Client: The target is a diguanylate cyclase from Pseudomonadota: MNRTEQFRLLAKYNEWMNLKLYEAAASLPAEARQAERGAFFGSLHGTLQHIVAADTIWLRRFGSHARFADVLADCTALPQPPSLQGEEMEFEAMRARRVFLDRQILQWTDALGEDDLDQTLQYRSMNGSPGSRPMDGLLLHFFNHQTHHRGQATTLLSQAGADVGATDLLILVADI

The starting binder is a nanobody, numbered sequentially along its chain: EVQLVESGGGLVQAGGSLRLSCVASGITSRLLIMAWYRQPPGNERDWVATIYEDWINYADSVKGRFTVSRDNAKNTLYLQMNSLEPEDTATYYCWDLFQSIWGQGTLVTVSS

Computed backbone of the complex, before any changes:
């Protein structure tokens, strides 16, 4: 499995997990999703909102590269999130945004070539500082960050009594 | 500048049907992520349905009775409402989730 195939697998895993997380979250009353639980972003809702915000920030950065400007045009048309907490979103609006982002990520990773992964991305951090990093490292960060916060979200869901089901990436790896 | 105008609301007896329309006008582009919300009298605005490409999702209270669809050539979103019940009485809004634009709403009253 080469790097582009690995990132396509991570994109499929990302969509698969997000559909399950949001279905489990939808089974809870709004109050349970919004309850302060001491998580890094406070609540289940805050955790999911942060992931949407961070993904939007990164997809806008990736879409600023000429190679991805066309495939990520709809992502770069989204407004810049005002903070790492993101804009306040009603749950079903956020769910629809999550589905949109996941399909953009699938489309984008389907368009990746190995040569693209050897490129450098120039970008600016939230405070305006310039960044310059290898594309493959940034994609690793992008998917790793989502998995990290999904781990926080699945814990919050389990504590609230919602069942997410299977979480193992292994399920999507072909049995040869 | 995109504007959304709902129509098709009115008074209907329980068990009846209505079809709501939401017409988008403005400079660009396609209806990308669209939703229907409703606000019952004296209550908060509730989500009804979302459509994005082939992904369609419904609130449990309307599943099997309501169908969302769209006609991209006409920039129009539809909500077919069947088997209407008095609790479906509300002002119905369409919403462009991508641009965060609301329509003005259309009133549906379901009498028993």
């Amino acid at each position: 499995m080469n790097r582009t195939e690995q990132f396509r697998l991570l994109a499929k895993y990302n969509e698969w997990m997000n559909l399950k997380l949001y279905e489990a979250a939808a089974s809870l009353p709004a109050e349970a999703r919004q309850a302060e639980r001491g998580a890094f972003f406070g609540s289940l809702h805050g955790t999911l909102q942060h992931i949407v915000a961070a993904d939007t920030i990164w997809l806008r950065r990736f879409g600023s590269h000429a190679r991805f400007a066309d495939v990520l045009a709809d992502c770069t048309a989204l407004p810049q999130p005002p903070s790492l907490q993101g804009e306040e979103m009603e749950f079903e609006a956020m769910r629809a945004r999550r589905v949109f982002l996941d399909r953009q990520i699938l489309q984008w990773t389907d368009a990746l070539g190995e040569d693209d992964l050897d490129q450098t991305l120039q970008y600016r951090s939230m405070n305006g500082s310039p960044g310059s990093r290898p594309m493959d490292g940034l994609l690793l960060h992008f998917f790793n960050h989502q998995t990290h916060h999904r781990g926080q979200a699945t814990t919050l869901l389990s504590q609230a009594g919602a069942d997410v089901g299977a979480t193992d990436l292994l399920i999507l790896v072909a049995d040869i | 500048e995109v504007q959304l105008v709902e129509s098709g609301g009115g008074l209907v007896q329980a068990g009846g049907s209505l079809r709501l329309s939401c017409v988008a006008s403005g400079i660009t582009s396609r209806l990308l992520i669209m939703a229907w919300y409703r606000q019952p009298p004296g209550n908060e605005r509730d989500w009804v349905a979302t459509i994005y490409e082939d992904w369609i999702n419904y609130a449990d209270s309307v599943k099997g009775r309501f169908t969302v669809s769209r006609d991209n050539a006409k920039n129009t979103l539809y909500l077919q409402m069947n088997s209407l019940e008095p609790e479906d009485t509300a002002t119905y809004y369409c919403w462009d989730l991508f641009q965060s634009i609301w329509g003005q709403g259309t009133l549906v009253t379901v009498s028993s």

Consultant: Every structure and every effect on binding here comes from computation, not from measurement.

Client: How does predicted affinity change with tyrosine in place of both Leu32 and Asp54 in the binder?

Consultant: Predicted affinity falls sharply. In CDR1, Leu32 only grazes the target's Asp74 and Phe100, while tyrosine packs against both and hydrogen-bonds to Asp74. In CDR2, however, Asp54's salt bridge to the target's Arg103 gives way to simple packing, and the binder's Tyr52, Trp55 and Leu97 each lose a contact. Either substitution could be responsible, so the starting design stays.

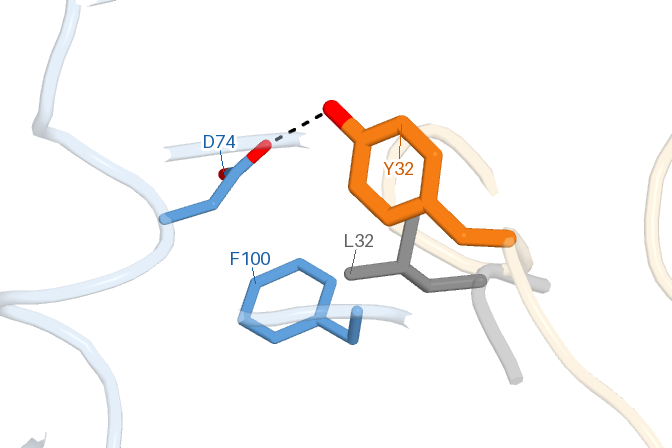
Tyrosine in place of Leu32 near Asp74 and Phe100, with the old side chain gray, the new one orange and target residues blue. Only one of the repeated predictions is pictured each time, with dashes for its possible hydrogen bonds; the text goes by what most predictions agree on, which may be fewer bonds.

Client: Is leucine in place of Ile33, with valine in place of Phe98, bad news for binding?

Consultant: No, it's predicted to be good news. Leu33 keeps isoleucine's contact with the target's Phe100 and also reaches Ala96. In CDR3, the smaller Val98 still rests on the target's Leu78 and Phe100, though it loses Ala77. Elsewhere, the binder's Thr50 meets Ala96, Tyr52 hydrogen-bonds to the target's Gln104, and Leu97 makes a backbone hydrogen bond with the target's Arg97. The pair may let the loops settle more snugly, and this mutant becomes the best design so far.

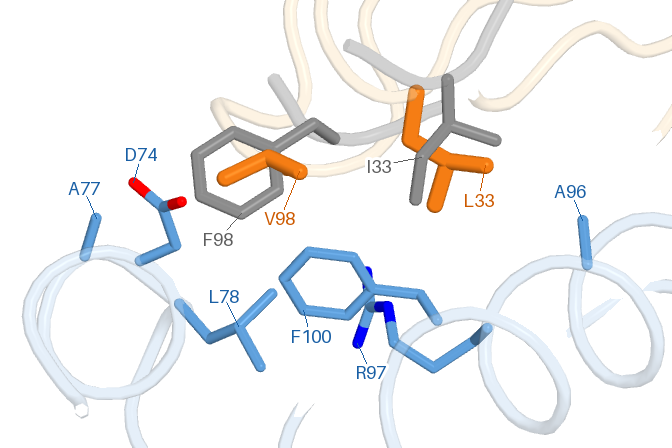
Leucine in place of Ile33 and valine in place of Phe98, near the target's Ala77, Leu78, Ala96 and Phe100.

Client: Does asparagine in place of Arg30, with phenylalanine in place of Tyr52, tend to improve or spoil binding?

Consultant: It tends to spoil predicted binding badly, leaving no reliable bound structure. Arg30 forms a salt bridge with the target's Asp74, which neutral asparagine cannot do. Tyr52 lies against the target's Val99, Phe100 and Arg103, and phenylalanine keeps the ring but lacks the hydroxyl to bond with Gln104. Either loss might matter.

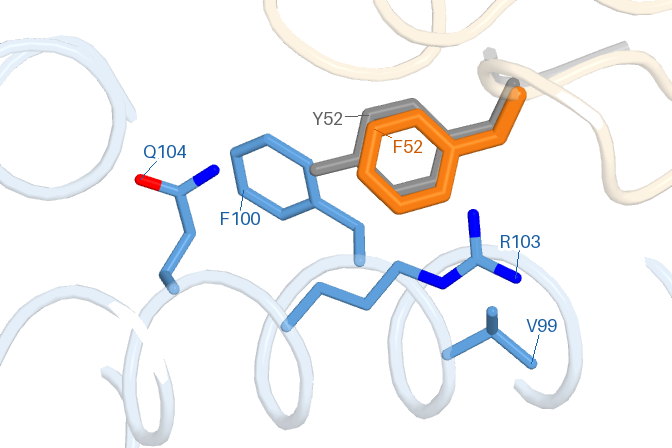
Phenylalanine in place of Tyr52, near the target's Val99, Phe100, Arg103 and Gln104.

Client: What happens to predicted affinity with tyrosine in place of Leu32 on its own?

Consultant: It drops steeply. In the best design so far, Leu32 packs against the target's Asp74 and Phe100, whereas tyrosine keeps only Asp74. The large ring probably fits poorly here, which may also help explain the first mutant.

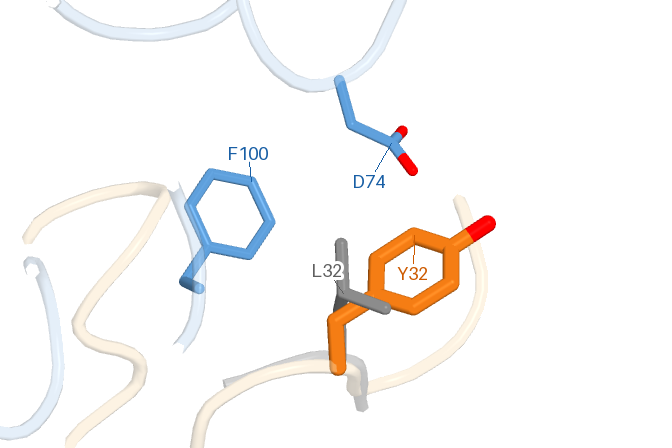
Tyrosine in place of Leu32, beside the target's Asp74 and Phe100.

Client: Is leucine in place of both Tyr52 and Trp55 bad news?

Consultant: Yes, the prediction is very bad news, with no convincing complex. Together these CDR2 rings cover the target's Ala96, Val99, Phe100 and Arg103, along one helix. Leucines remain hydrophobic but offer less surface and cannot hydrogen-bond to Gln104, so the patch probably needs at least one ring.

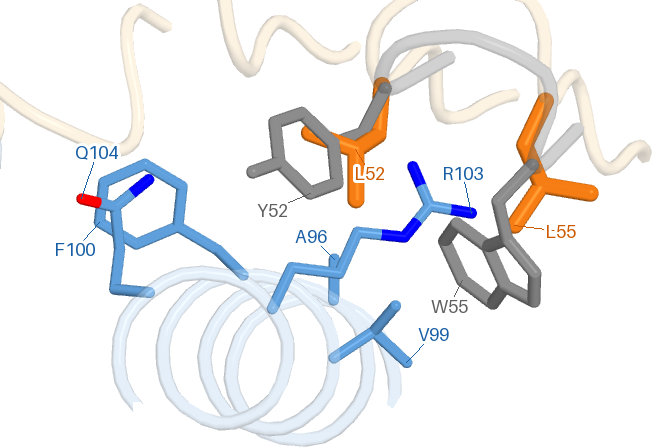
Leucine in place of Tyr52 and Trp55, near the target's Ala96, Val99, Phe100, Arg103 and Gln104.

Client: Would isoleucine in place of Leu32, with methionine in place of Ser100, help or hurt?

Consultant: It's expected to help binding. Ile32 preserves the packing on the target's Asp74 and Phe100. In CDR3, Ser100 only brushes the target's Pro79 and Arg97, while the longer, nonpolar methionine settles on Pro79. The framework's Tyr37 also gains packing on the target's Glu90. Methionine offers a plausible explanation, but the substitutions come together, and both carry forward.

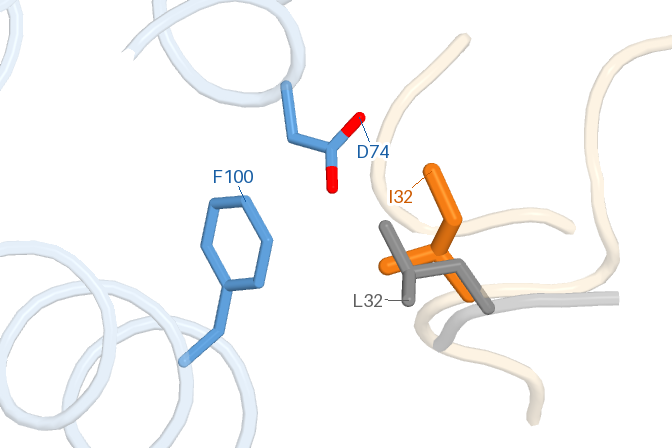
Isoleucine in place of Leu32, beside the target's Asp74 and Phe100.

Client: Describe the change in predicted affinity with threonine in place of Ile32 and asparagine in place of Leu33.

Consultant: Predicted affinity plunges, and the binder's placement becomes uncertain. The outgoing side chains both touch the target's Phe100, with Ile32 also on Asp74 and Leu33 on Ala96. Polar replacements are probably poor partners for that ring and alanine's methyl group.

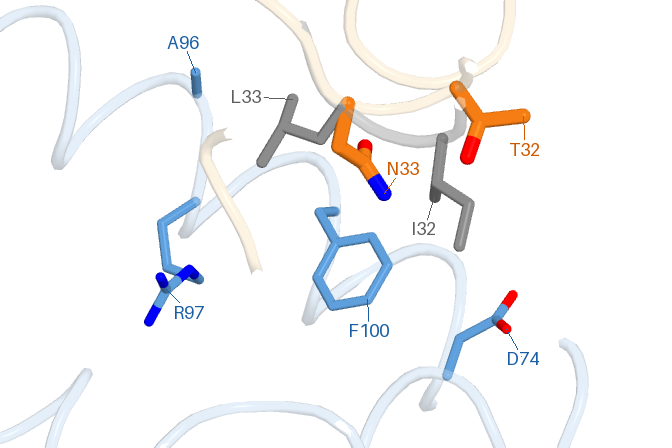
Threonine in place of Ile32 and asparagine in place of Leu33, overlaid on the earlier pose near the target's Asp74, Ala96 and Phe100.

Client: Is leucine in place of Asn57 bad news for the binder?

Consultant: No, it's predicted to be neither good nor bad. This CDR2 position trades a hydrogen bond with the target's Glu92 for packing against its Arg95. The two seem roughly equivalent, and Asn57 stays.

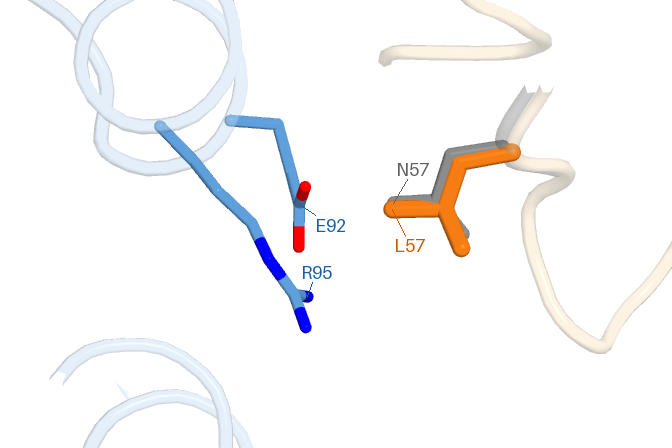
Leucine in place of Asn57, near the target's Glu92 and Arg95.

Client: Does arginine in place of Tyr52, again with leucine in place of Asn57, improve or spoil binding?

Consultant: It spoils predicted binding severely, and no dependable complex emerges. Leu57 gives up the bond to the target's Glu92 but is tolerated alone, so Arg52 is the likely cause. It removes the ring lying on the target's Val99, Phe100 and Arg103, and would bring a positive charge near that arginine.

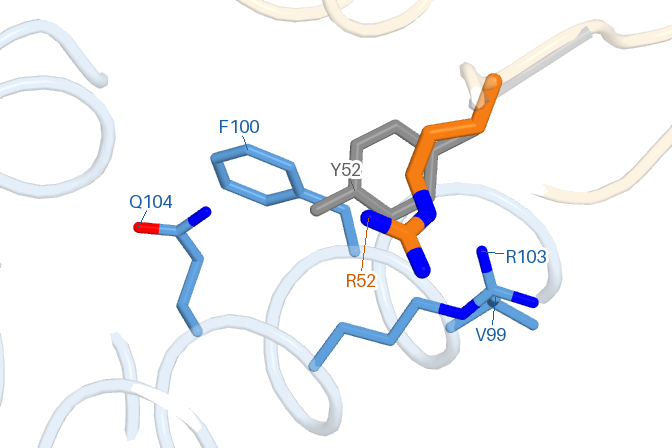
Arginine in place of Tyr52, overlaid on the earlier pose near the target's Val99, Phe100, Arg103 and Gln104.

Client: How does predicted affinity respond to glutamine in place of Glu53 and arginine in place of Met100?

Consultant: It falls a long way, with no trustworthy binding arrangement. Glutamine removes the charge behind CDR2 Glu53's salt bridge to the target's Arg103. Arginine replaces the nonpolar partner of the target's Pro79 and might be repelled by its Arg97. I can't separate the two effects.

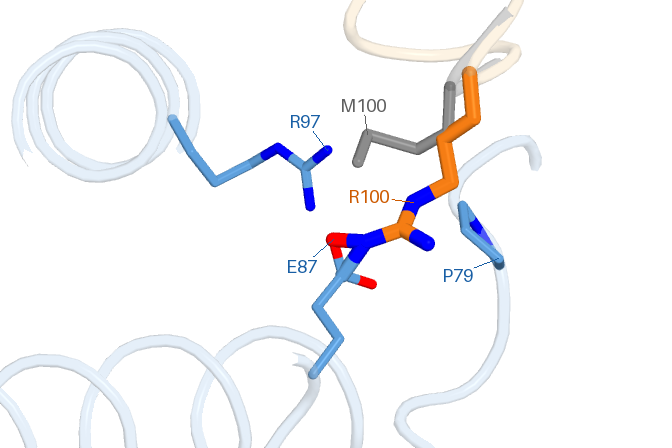
Arginine in place of Met100, near the target's Pro79, Glu87 and Arg97.

Client: Is leucine in place of Glu53, with aspartate in place of Asn57, bad news?

Consultant: Yes, predicted binding is weaker. Leu53 loses the salt bridge and hardly reaches the target's Arg103. Asp57 gains one with the target's Arg95, but sits close to its Glu92, replacing a hydrogen bond with a pairing of like charges. The new attraction apparently doesn't cover those costs.

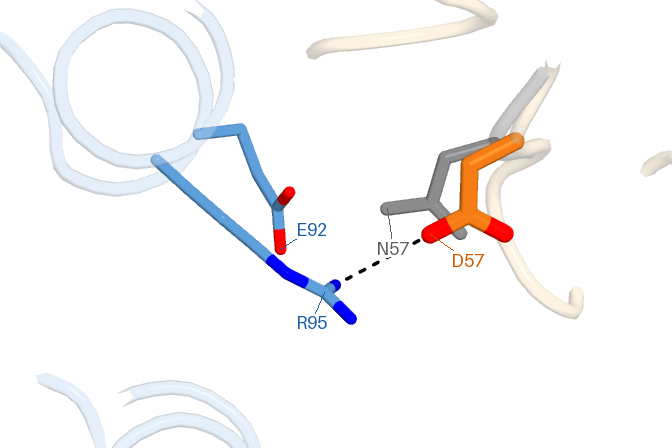
Aspartate in place of Asn57, near the target's Glu92 and Arg95.

Client: Does aspartate in place of Leu33, with leucine in place of Asp54, tend to improve or spoil binding?

Consultant: It tends to spoil it greatly in the predictions, which give no credible complex. Asp33 would put a charge where leucine meets the target's nonpolar Ala96 and Phe100, while Leu54 removes a charge that pairs with its Arg103. Both look mismatched, though either could dominate.

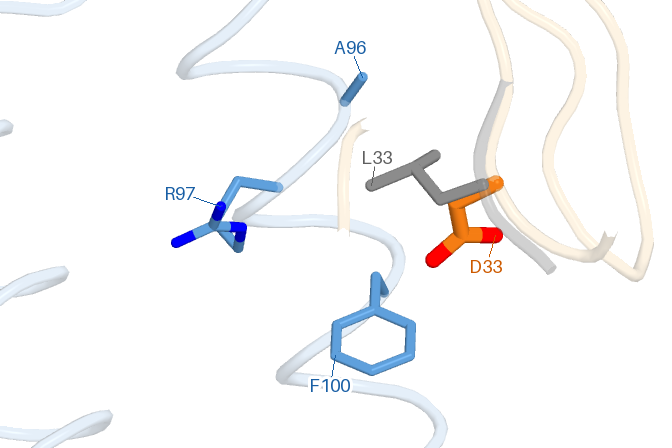
Aspartate in place of Leu33, overlaid on the earlier pose near the target's Ala96, Arg97 and Phe100.

Client: Describe the change in predicted affinity with arginine in place of Gln99.

Consultant: Predicted affinity rises. Gln99, in CDR3, has no consistent contact with the target, and arginine only skims its Ala77 and Pro79. The binder's Tyr52 even loses its packing on the target's Val99. The contacts don't explain the gain, but this mutant is now the best design so far.

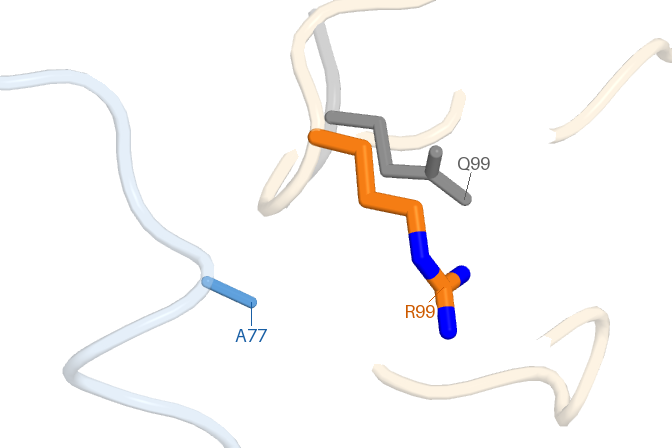
Arginine in place of Gln99, near the target's Ala77.

Client: Is glutamine in place of Glu53, with tryptophan in place of Leu97, bad news?

Consultant: Yes, predicted binding is much weaker. Gln53 reduces the salt bridge with the target's Arg103 to a hydrogen bond. In CDR3, Trp97 still packs on the target's Ala93 but loses the backbone bond to its Arg97. The binder's Tyr37 also lets go of Glu90, and Thr50 of Ala96. The bulky ring may pry the surfaces apart, though the lost charge could matter too.

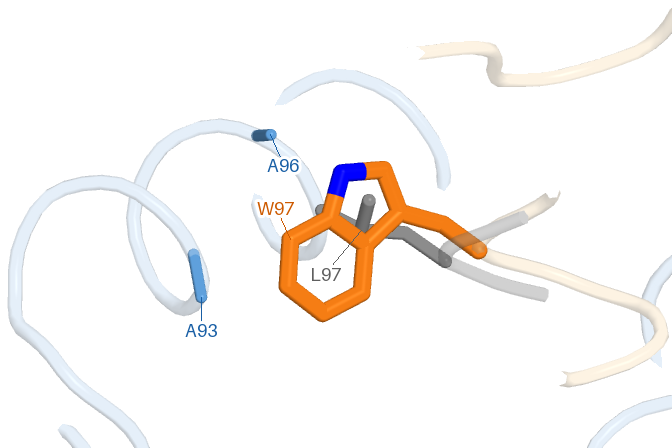
Tryptophan in place of Leu97, near the target's Ala93 and Ala96.

Client: Would arginine in place of Leu33, with leucine in place of Arg99, improve or spoil binding?

Consultant: It's expected to spoil it badly, and the bound structure is left unresolved. Arg33 would bring a long, charged side chain to the target's Ala96 and Phe100. Leu99 replaces an arginine that is helpful despite its faint contact with the target's Ala77 and Pro79, so both may contribute.

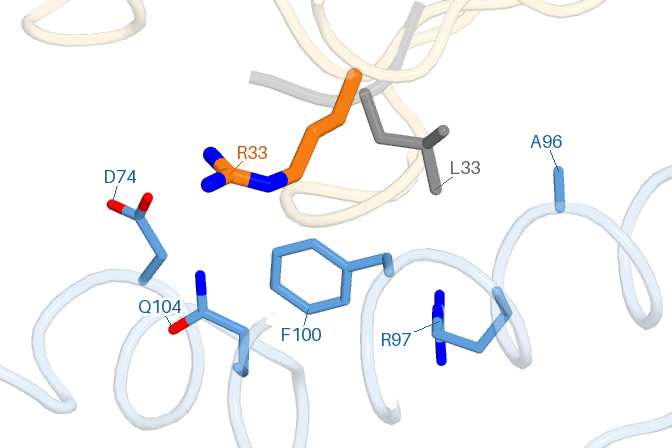
Arginine in place of Leu33, overlaid on the earlier pose near the target's Ala96, Arg97 and Phe100.

Client: Which design is best overall?

Consultant: The one carrying Ile32, Leu33, Val98, Arg99 and Met100. Its predicted binding is far better than the starting design's, and its interface is modelled with confidence. The sequence is: EVQLVESGGGLVQAGGSLRLSCVASGITSRLILMAWYRQPPGNERDWVATIYEDWINYADSVKGRFTVSRDNAKNTLYLQMNSLEPEDTATYYCWDLVRMIWGQGTLVTVSS

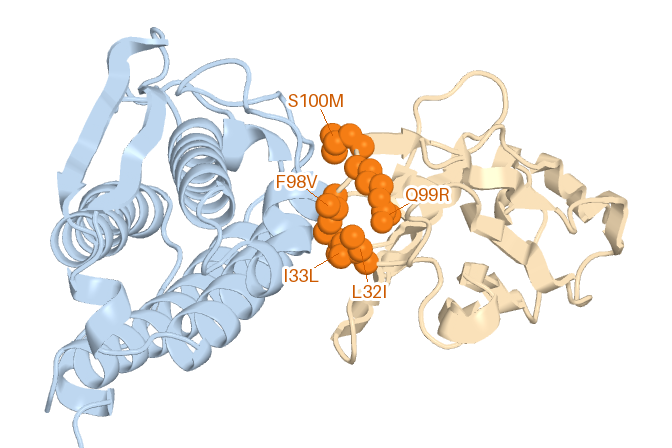
The final complex, with the target pale blue, the binder pale orange and side chains that differ from the start as orange spheres.

Client: What does this target want from a binder?

Consultant: The predictions favor moderately sized hydrophobic side chains around the target's Phe100, supplied by the binder's Ile32, Leu33 and Val98, with Met100 on the target's Pro79. The aromatic Tyr52 and Trp55 cover the helix from the target's Ala96 to Gln104, and Trp95 and Leu97 rest on its Ala93.

Around that core, they favor complementary charges: the binder's Glu53 and Asp54 for the target's Arg103, and Arg30 for its Asp74. The framework's Tyr37 and Trp47 meet the target's Glu90 and Glu92. Binder position 57 accepts asparagine or leucine, and position 99 prefers arginine to glutamine for unclear reasons.

The predictions argue against tyrosine at binder position 32 and probably arginine at 52. They also discourage polar or charged residues at 33, tryptophan at 97, and giving up the CDR2 rings or the salt bridges, although that evidence comes only from paired substitutions.